A minibinder for PurS, one swap at a time

The surface this binder covers on PurS, a subunit of phosphoribosylformylglycinamidine synthase, is made mainly of one helix, the loop leading into it, and a second loop from further along the chain. The binder is a helical protein of 90 residues.

Target sequence: MSTIVVEVMPKAELLDPQGKAVAGALSRIGKGQFSGVRVGKRFELTVDGPIDDATRAAVREIADEILSNSVIEDVVGIHYPDEAGA

Starting binder sequence: SLGEIEEGVDSFERAAIKLKKTGSKKYMDMTADLYQKTLEMAFPSDEEKKEIDKKVQVKQGEKDPKKFIKIADLMLADLKFVLGVLIATQ

Computed backbone of the complex, before any changes:
């Protein structure tokens, strides 16, 4: 059983309302030294058995089609942390 | 008030199941309107309104009907997160 990690962030050129709200909250509690906050998503996919090329291709498709919206988000990472010889 | 805004978003979210059935474009357009109005209340400066308008225009520029529901659902998730932070820290 293996874990695959996909990381998705809002596009840097577009407003991130979640990050803006968090930055505002930090300012309100006296922790305003942070000039910005960006909020993204980390997906942990669990797969039974070894990760082959078909699985890697499926993950790329899933990241683009299901886990993100390419109009407003970027897939910024796909990782295979259980691969020891990688 | 923030609480009234939150109730409005929650009421819209409960209605969303039926709205999705009436048409994905209608659902996306109604969600975008709620999104823009809610964010403008939360972030009311003229500079912020311009940034919000830019983001809404990008989202509404999508042409593929298969993506409309997902875009709308992401807008609702943004609103719930933003309102949750503002309420918790007011």
């Amino acid at each position: 059983m293996s874990t695959i990690v996909v990381e998705v962030m809002p596009k840097a050129e577009l407003l991130d309302p979640q990050g803006k709200a968090v930055a505002g909250a930090l300012s309100r509690i006296g922790k305003g030294q942070f000039s910005g906050v960006r909020v993204g998503k980390r997906f942990e996919l669990t797969v039974d058995g070894p990760i082959d090329d078909a699985t890697r291709a499926a993950v790329r498709e899933i990241a683009d089609e299901i886990l993100s919206n390419s109009v407003i988000e970027d897939v910024v990472g796909i990782h295979y942390p259980d691969e020891a010889g990688a | 008030s923030l609480g009234e805004i939150e109730e409005g978003v929650d009421s819209f979210e409960r209605a969303a199941i039926k709205l999705k059935k009436t048409g994905s474009k209608k659902y996306m357009d109604m969600t975008a309107d709620l999104y823009q109005k809610t964010l403008e209340m939360a972030f009311p400066s003229d500079e912020e309104k311009k940034e919000i308008d830019k983001k809404v225009q990008v989202k509404q520029g999508e042409k593929d009907p298969k993506k409309f529901i997902k875009i709308a659902d992401l807008m609702l998730a943004d609103l719930k997160f933003v309102l949750g932070v503002l309420i918790a820290t007011q």

Nothing here is measured: all structures and outcomes are computed predictions. Each mutant carries one swap in the binder and is compared with the current lead, which at first is the starting design.

F43K is predicted to weaken binding greatly. Binder Phe43 sits in a loop and rests against Lys20 and Ala21 of the target helix. With lysine there, the binder cannot be placed reliably. Plausibly, losing the ring and bringing a positive charge toward target Lys20 both hurt.

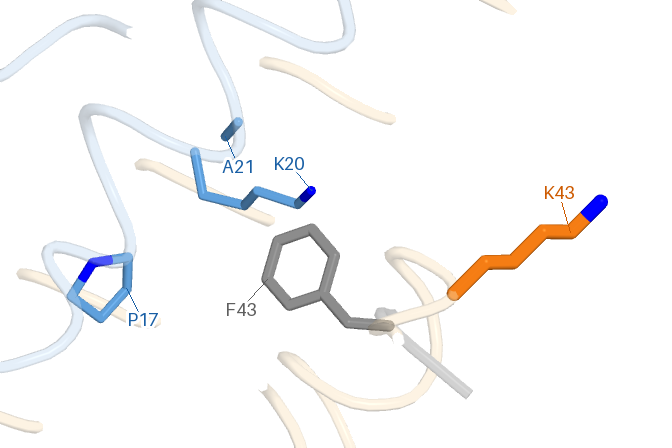
F43K beside target Pro17, Lys20 and Ala21, with the old side chain gray, the new one orange and target residues blue. The close-ups each come from a single predicted structure, whose polar contacts are dashed; the discussion ignores those that don't recur across predictions.

For K70Y, the predicted consequence is a loss in binding. Lys70, on binder helix 4, hydrogen bonds to the backbone of target Glu65, Ile66 and Ser68 and touches Asn69. Tyrosine probably cannot reproduce that arrangement, though the mutant's modelled position is too uncertain to tell.

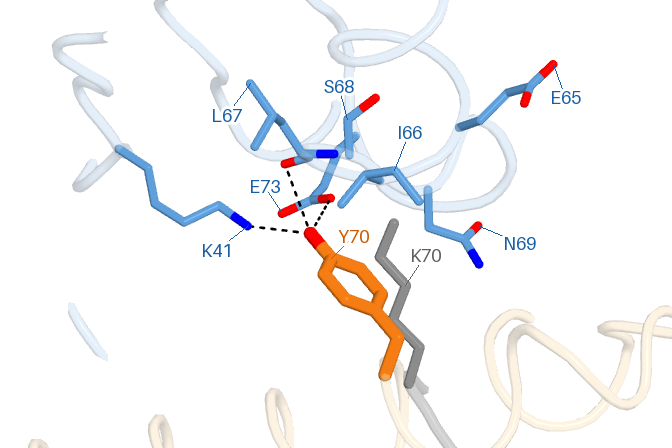
K70Y with target Lys41, Glu73 and the stretch from Glu65 to Asn69.

The F43R mutant is computed to bind far more weakly than the current lead. Again no dependable complex emerges. Both positive replacements fare badly, which suggests that the spot beside target Lys20 and Ala21 prefers an uncharged, hydrophobic partner.

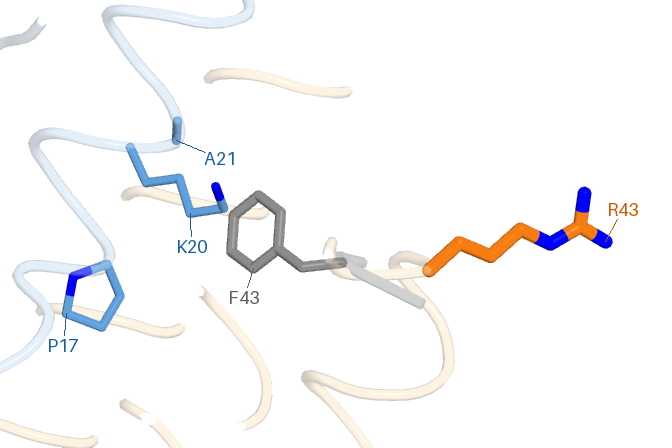
F43R laid onto the earlier design's pose, near target Pro17, Lys20 and Ala21.

K55L probably improves binding, and by a large predicted margin. Lys55, on binder helix 3, lies against target Leu15 and Pro17 and hydrogen bonds to the Leu15 backbone. Leucine gives up that bond, keeps both neighbors and adds target Leu14. Binder Lys70 also loses its bonds to target Glu65 and Ser68. Matching a nonpolar patch with a nonpolar side chain apparently outweighs these losses, and this mutant becomes the current lead.

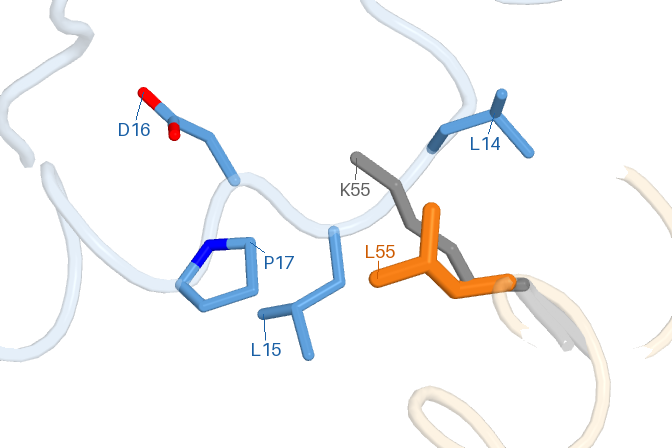
K55L with target Leu14, Leu15, Asp16 and Pro17.

For D78E, we'd expect binding on par with the current lead's. Asp78, on binder helix 4, hydrogen bonds to target Gln18, whereas the longer glutamate simply leans against it. With the charge preserved, that bond seems dispensable. Aspartate stays.

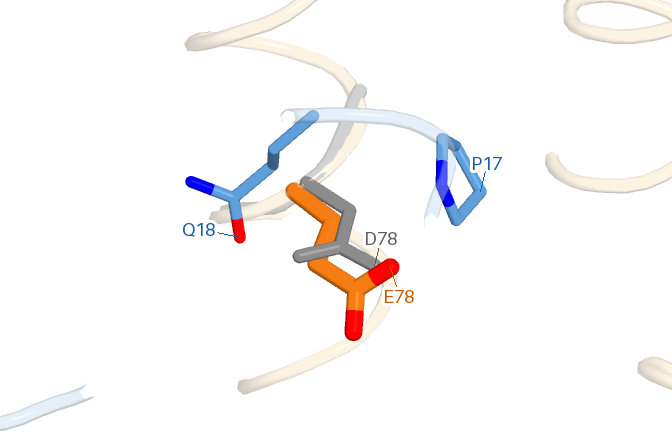
D78E near target Pro17 and Gln18.

D78L sharply weakens predicted binding. Leucine also trades the hydrogen bond for plain contact with target Gln18, but now other contacts shift. Binder Leu55, Val58 and Lys70 let go of target Leu15, Ile72 and Ile66, respectively, while binder Phe43 gains target Pro17. Since glutamate loses the same bond harmlessly, the likelier problem is removing a polar, charged group.

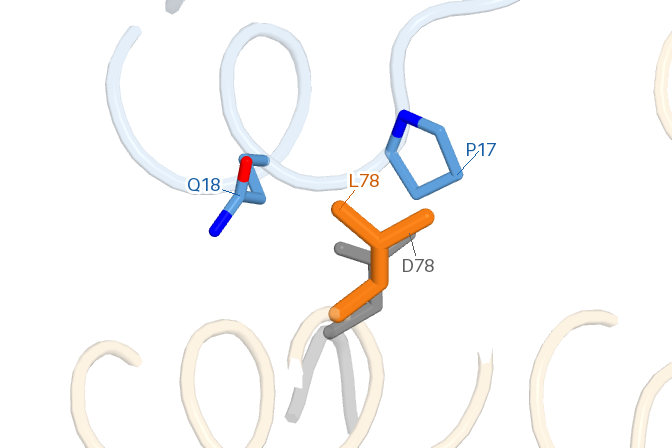
D78L near target Pro17 and Gln18.

With F81S, the computed result is a gain in binding. Phe81, on binder helix 4, covers target Gln18 and Val22, while serine reaches only Gln18. Elsewhere, binder Phe43 picks up target Pro17, binder Glu51 forms a salt bridge with target Lys20, and binder Ile71 meets target Val71. Binder Val58 leaves target Ile72, and binder Lys70 and Asp78 lose their hydrogen bonds to the target. Removing the bulky ring may let the binder settle differently. The swap is carried forward with K55L.

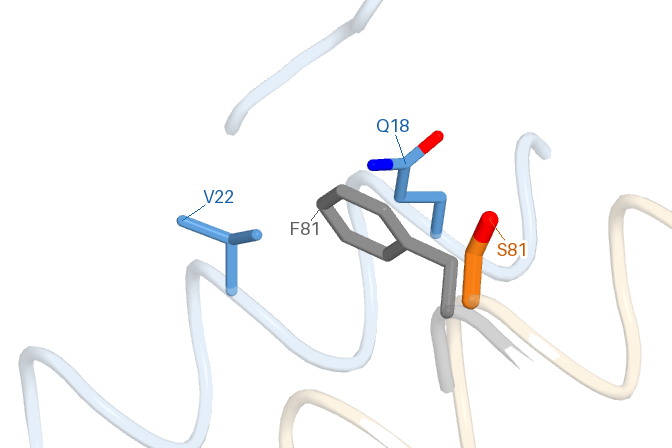
F81S with target Gln18 and Val22.

The K59I mutant is predicted to bind more strongly than the current lead. Lys59, on binder helix 3, rests on target Ile72, which isoleucine only grazes, so the contacts do not explain the gain. Taking a charge away from a nonpolar neighbor may help. This swap is kept too.

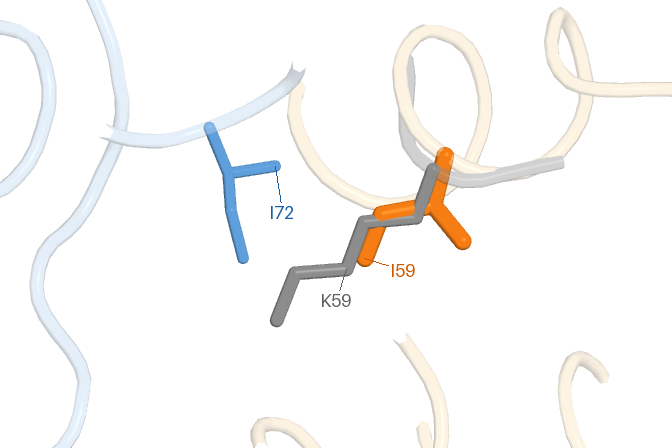
K59I beside target Ile72.

E48D makes essentially no difference to modelled binding. Glu48, on binder helix 3, lies along target Lys20 and forms a salt bridge with it. The shorter aspartate keeps only the bridge, and binder Glu51 loses its own bridge to that lysine. One acidic partner may be enough. The current lead retains glutamate.

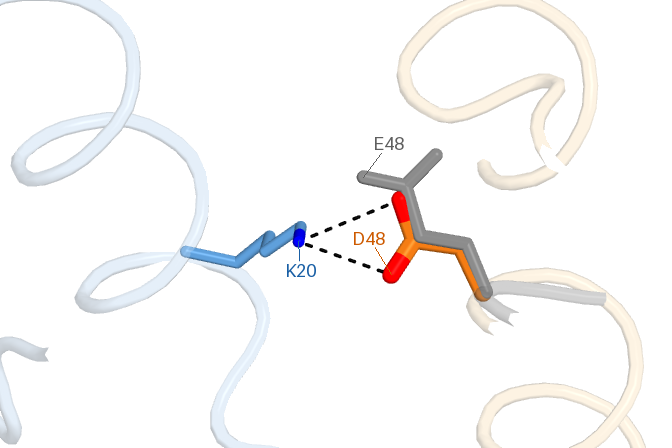
E48D beside target Lys20.

For L86M, we'd expect binding to match the current lead's. Leu86, on binder helix 4, only brushes target Arg28, and methionine does likewise. Exchanging nonpolar side chains at this rim seems to matter little, and the swap is dropped.

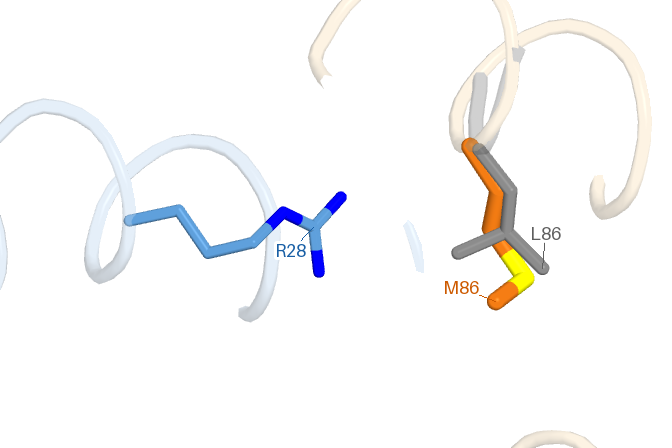
L86M near target Arg28.

G61V leaves predicted binding about the same. Neither glycine nor valine at this position on binder helix 3 makes a lasting contact with the target, which presumably is why the added bulk goes unnoticed. Glycine remains.

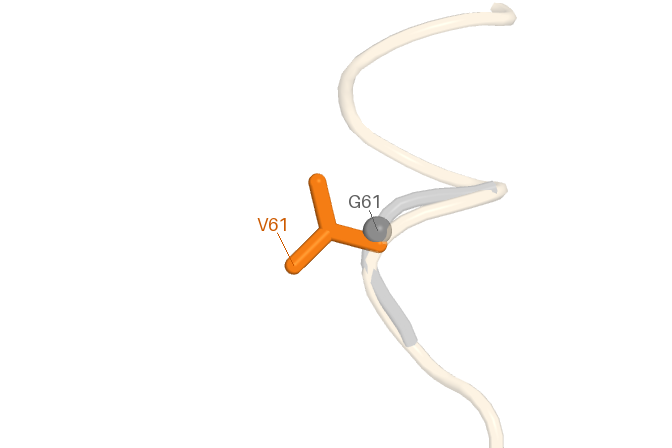
G61V, with no target residue close enough to be drawn.

From L86Q, the predicted consequence is no real difference in binding. Glutamine, like leucine and methionine, hardly reaches target Arg28. The position appears to accept polar and nonpolar side chains alike, and the current lead stands.

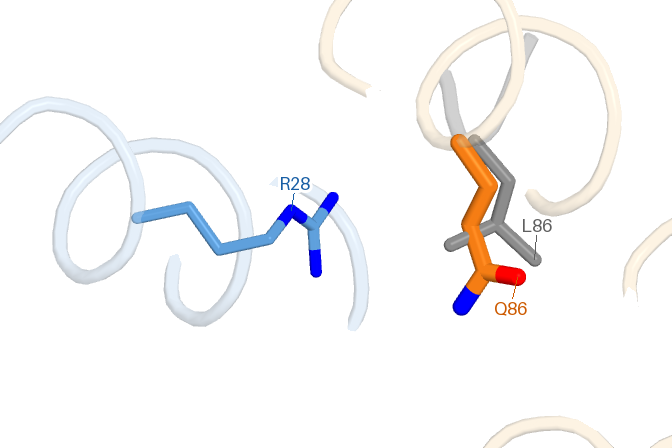
L86Q near target Arg28.

The I71W mutant is computed to bind much more weakly than the current lead. Ile71, on binder helix 4, sits against target Val71. Tryptophan keeps that contact and adds target Asn69. Binder Val58 now meets target Val71 too, but binder Leu74 comes off target Ile72. The large ring probably disturbs the fit against this loop, so added contacts need not mean a better interface.

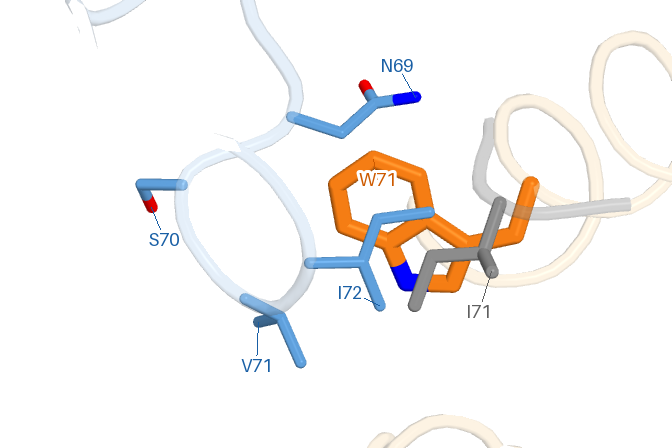
I71W with target Asn69, Ser70, Val71 and Ile72.

T89S is expected to make little or no difference to binding. Thr89, at the end of binder helix 4, touches target Ala25 and hydrogen bonds to Arg28. Serine does both, suggesting that threonine's extra methyl group adds little. Threonine stays.

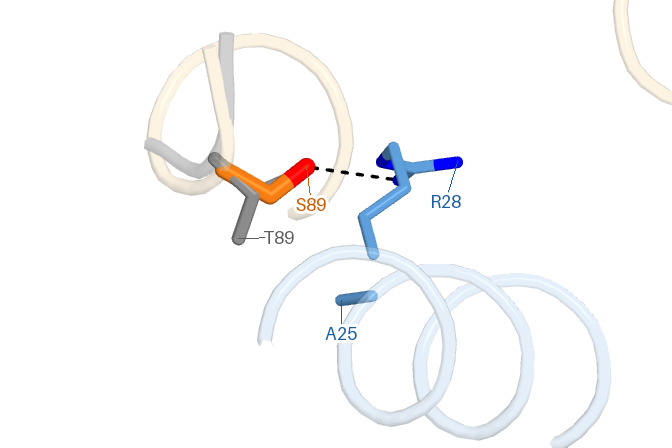
T89S with target Ala25 and Arg28.

For I71R, we'd expect binding far weaker than the current lead's. Like tryptophan, arginine reaches target Asn69 as well as Val71, and binder Lys70 regains its backbone bond to target Glu65. These contacts alone do not account for the loss. Both replacements are larger than isoleucine, so size is a plausible common cause, perhaps compounded here by charge beside a valine.

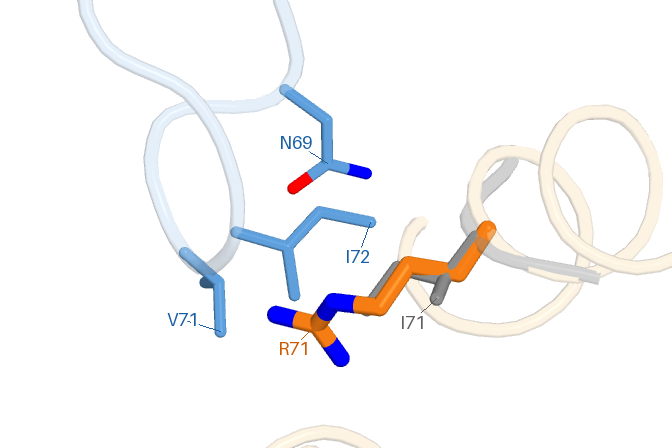
I71R with target Asn69, Val71 and Ile72.

D10E leaves computed binding essentially unchanged. On binder helix 1, neither aspartate nor glutamate engages the target consistently, and the charge is the same. The swap is not kept.

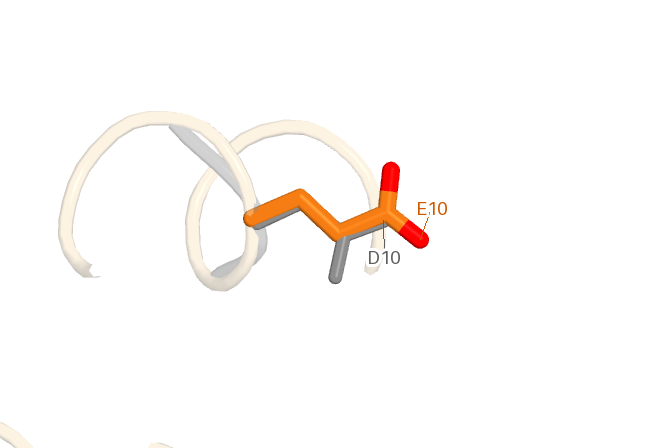
D10E, with no target residue near enough to be shown.

The best design of the series is K55L+F81S+K59I. It has a confidently modelled interface and is predicted to bind far better than the starting design.

Final binder sequence: SLGEIEEGVDSFERAAIKLKKTGSKKYMDMTADLYQKTLEMAFPSDEEKKEIDKLVQVIQGEKDPKKFIKIADLMLADLKSVLGVLIATQ

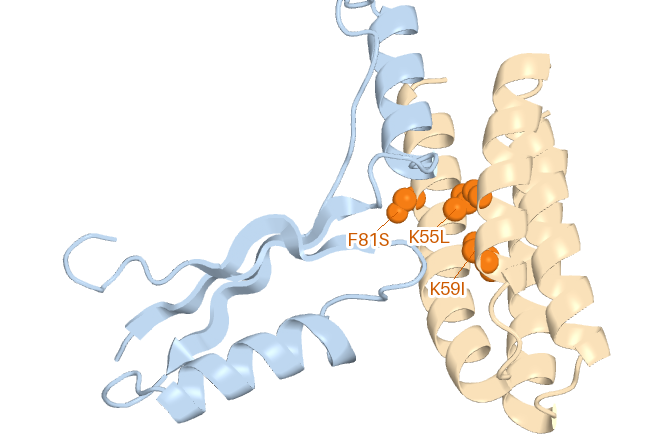
The whole final complex, with the target pale blue, the binder pale orange and side chains that differ from the start as orange spheres.

The predictions favor a binder that covers target Leu14, Leu15, Pro17 and Ala21 with hydrophobic side chains. Leucine at binder position 55 and phenylalanine at 43 have the strongest support, with binder Leu39, Val58, Val82 and Val85 completing that surface, though these are not varied. Facing target Val71 and Ile72, isoleucine is preferred at binder positions 71 and 59. Beside target Gln18, the predictions favor an acidic residue at 78 and a small serine over phenylalanine at 81. The favored design also offers Glu48 and Glu51 to target Lys20 and a hydroxyl at 89 to target Arg28, with close relatives tolerated at 48 and 89.

The predictions disfavor positive charge at binder position 43, lysine at 55 or 59, large side chains at 71, leucine at 78 and, at least in the starting design, tyrosine at 70. The swaps tried at 10, 61 and 86 change little. Overall, they favor well-fitted nonpolar contact over sheer bulk or the preservation of every hydrogen bond.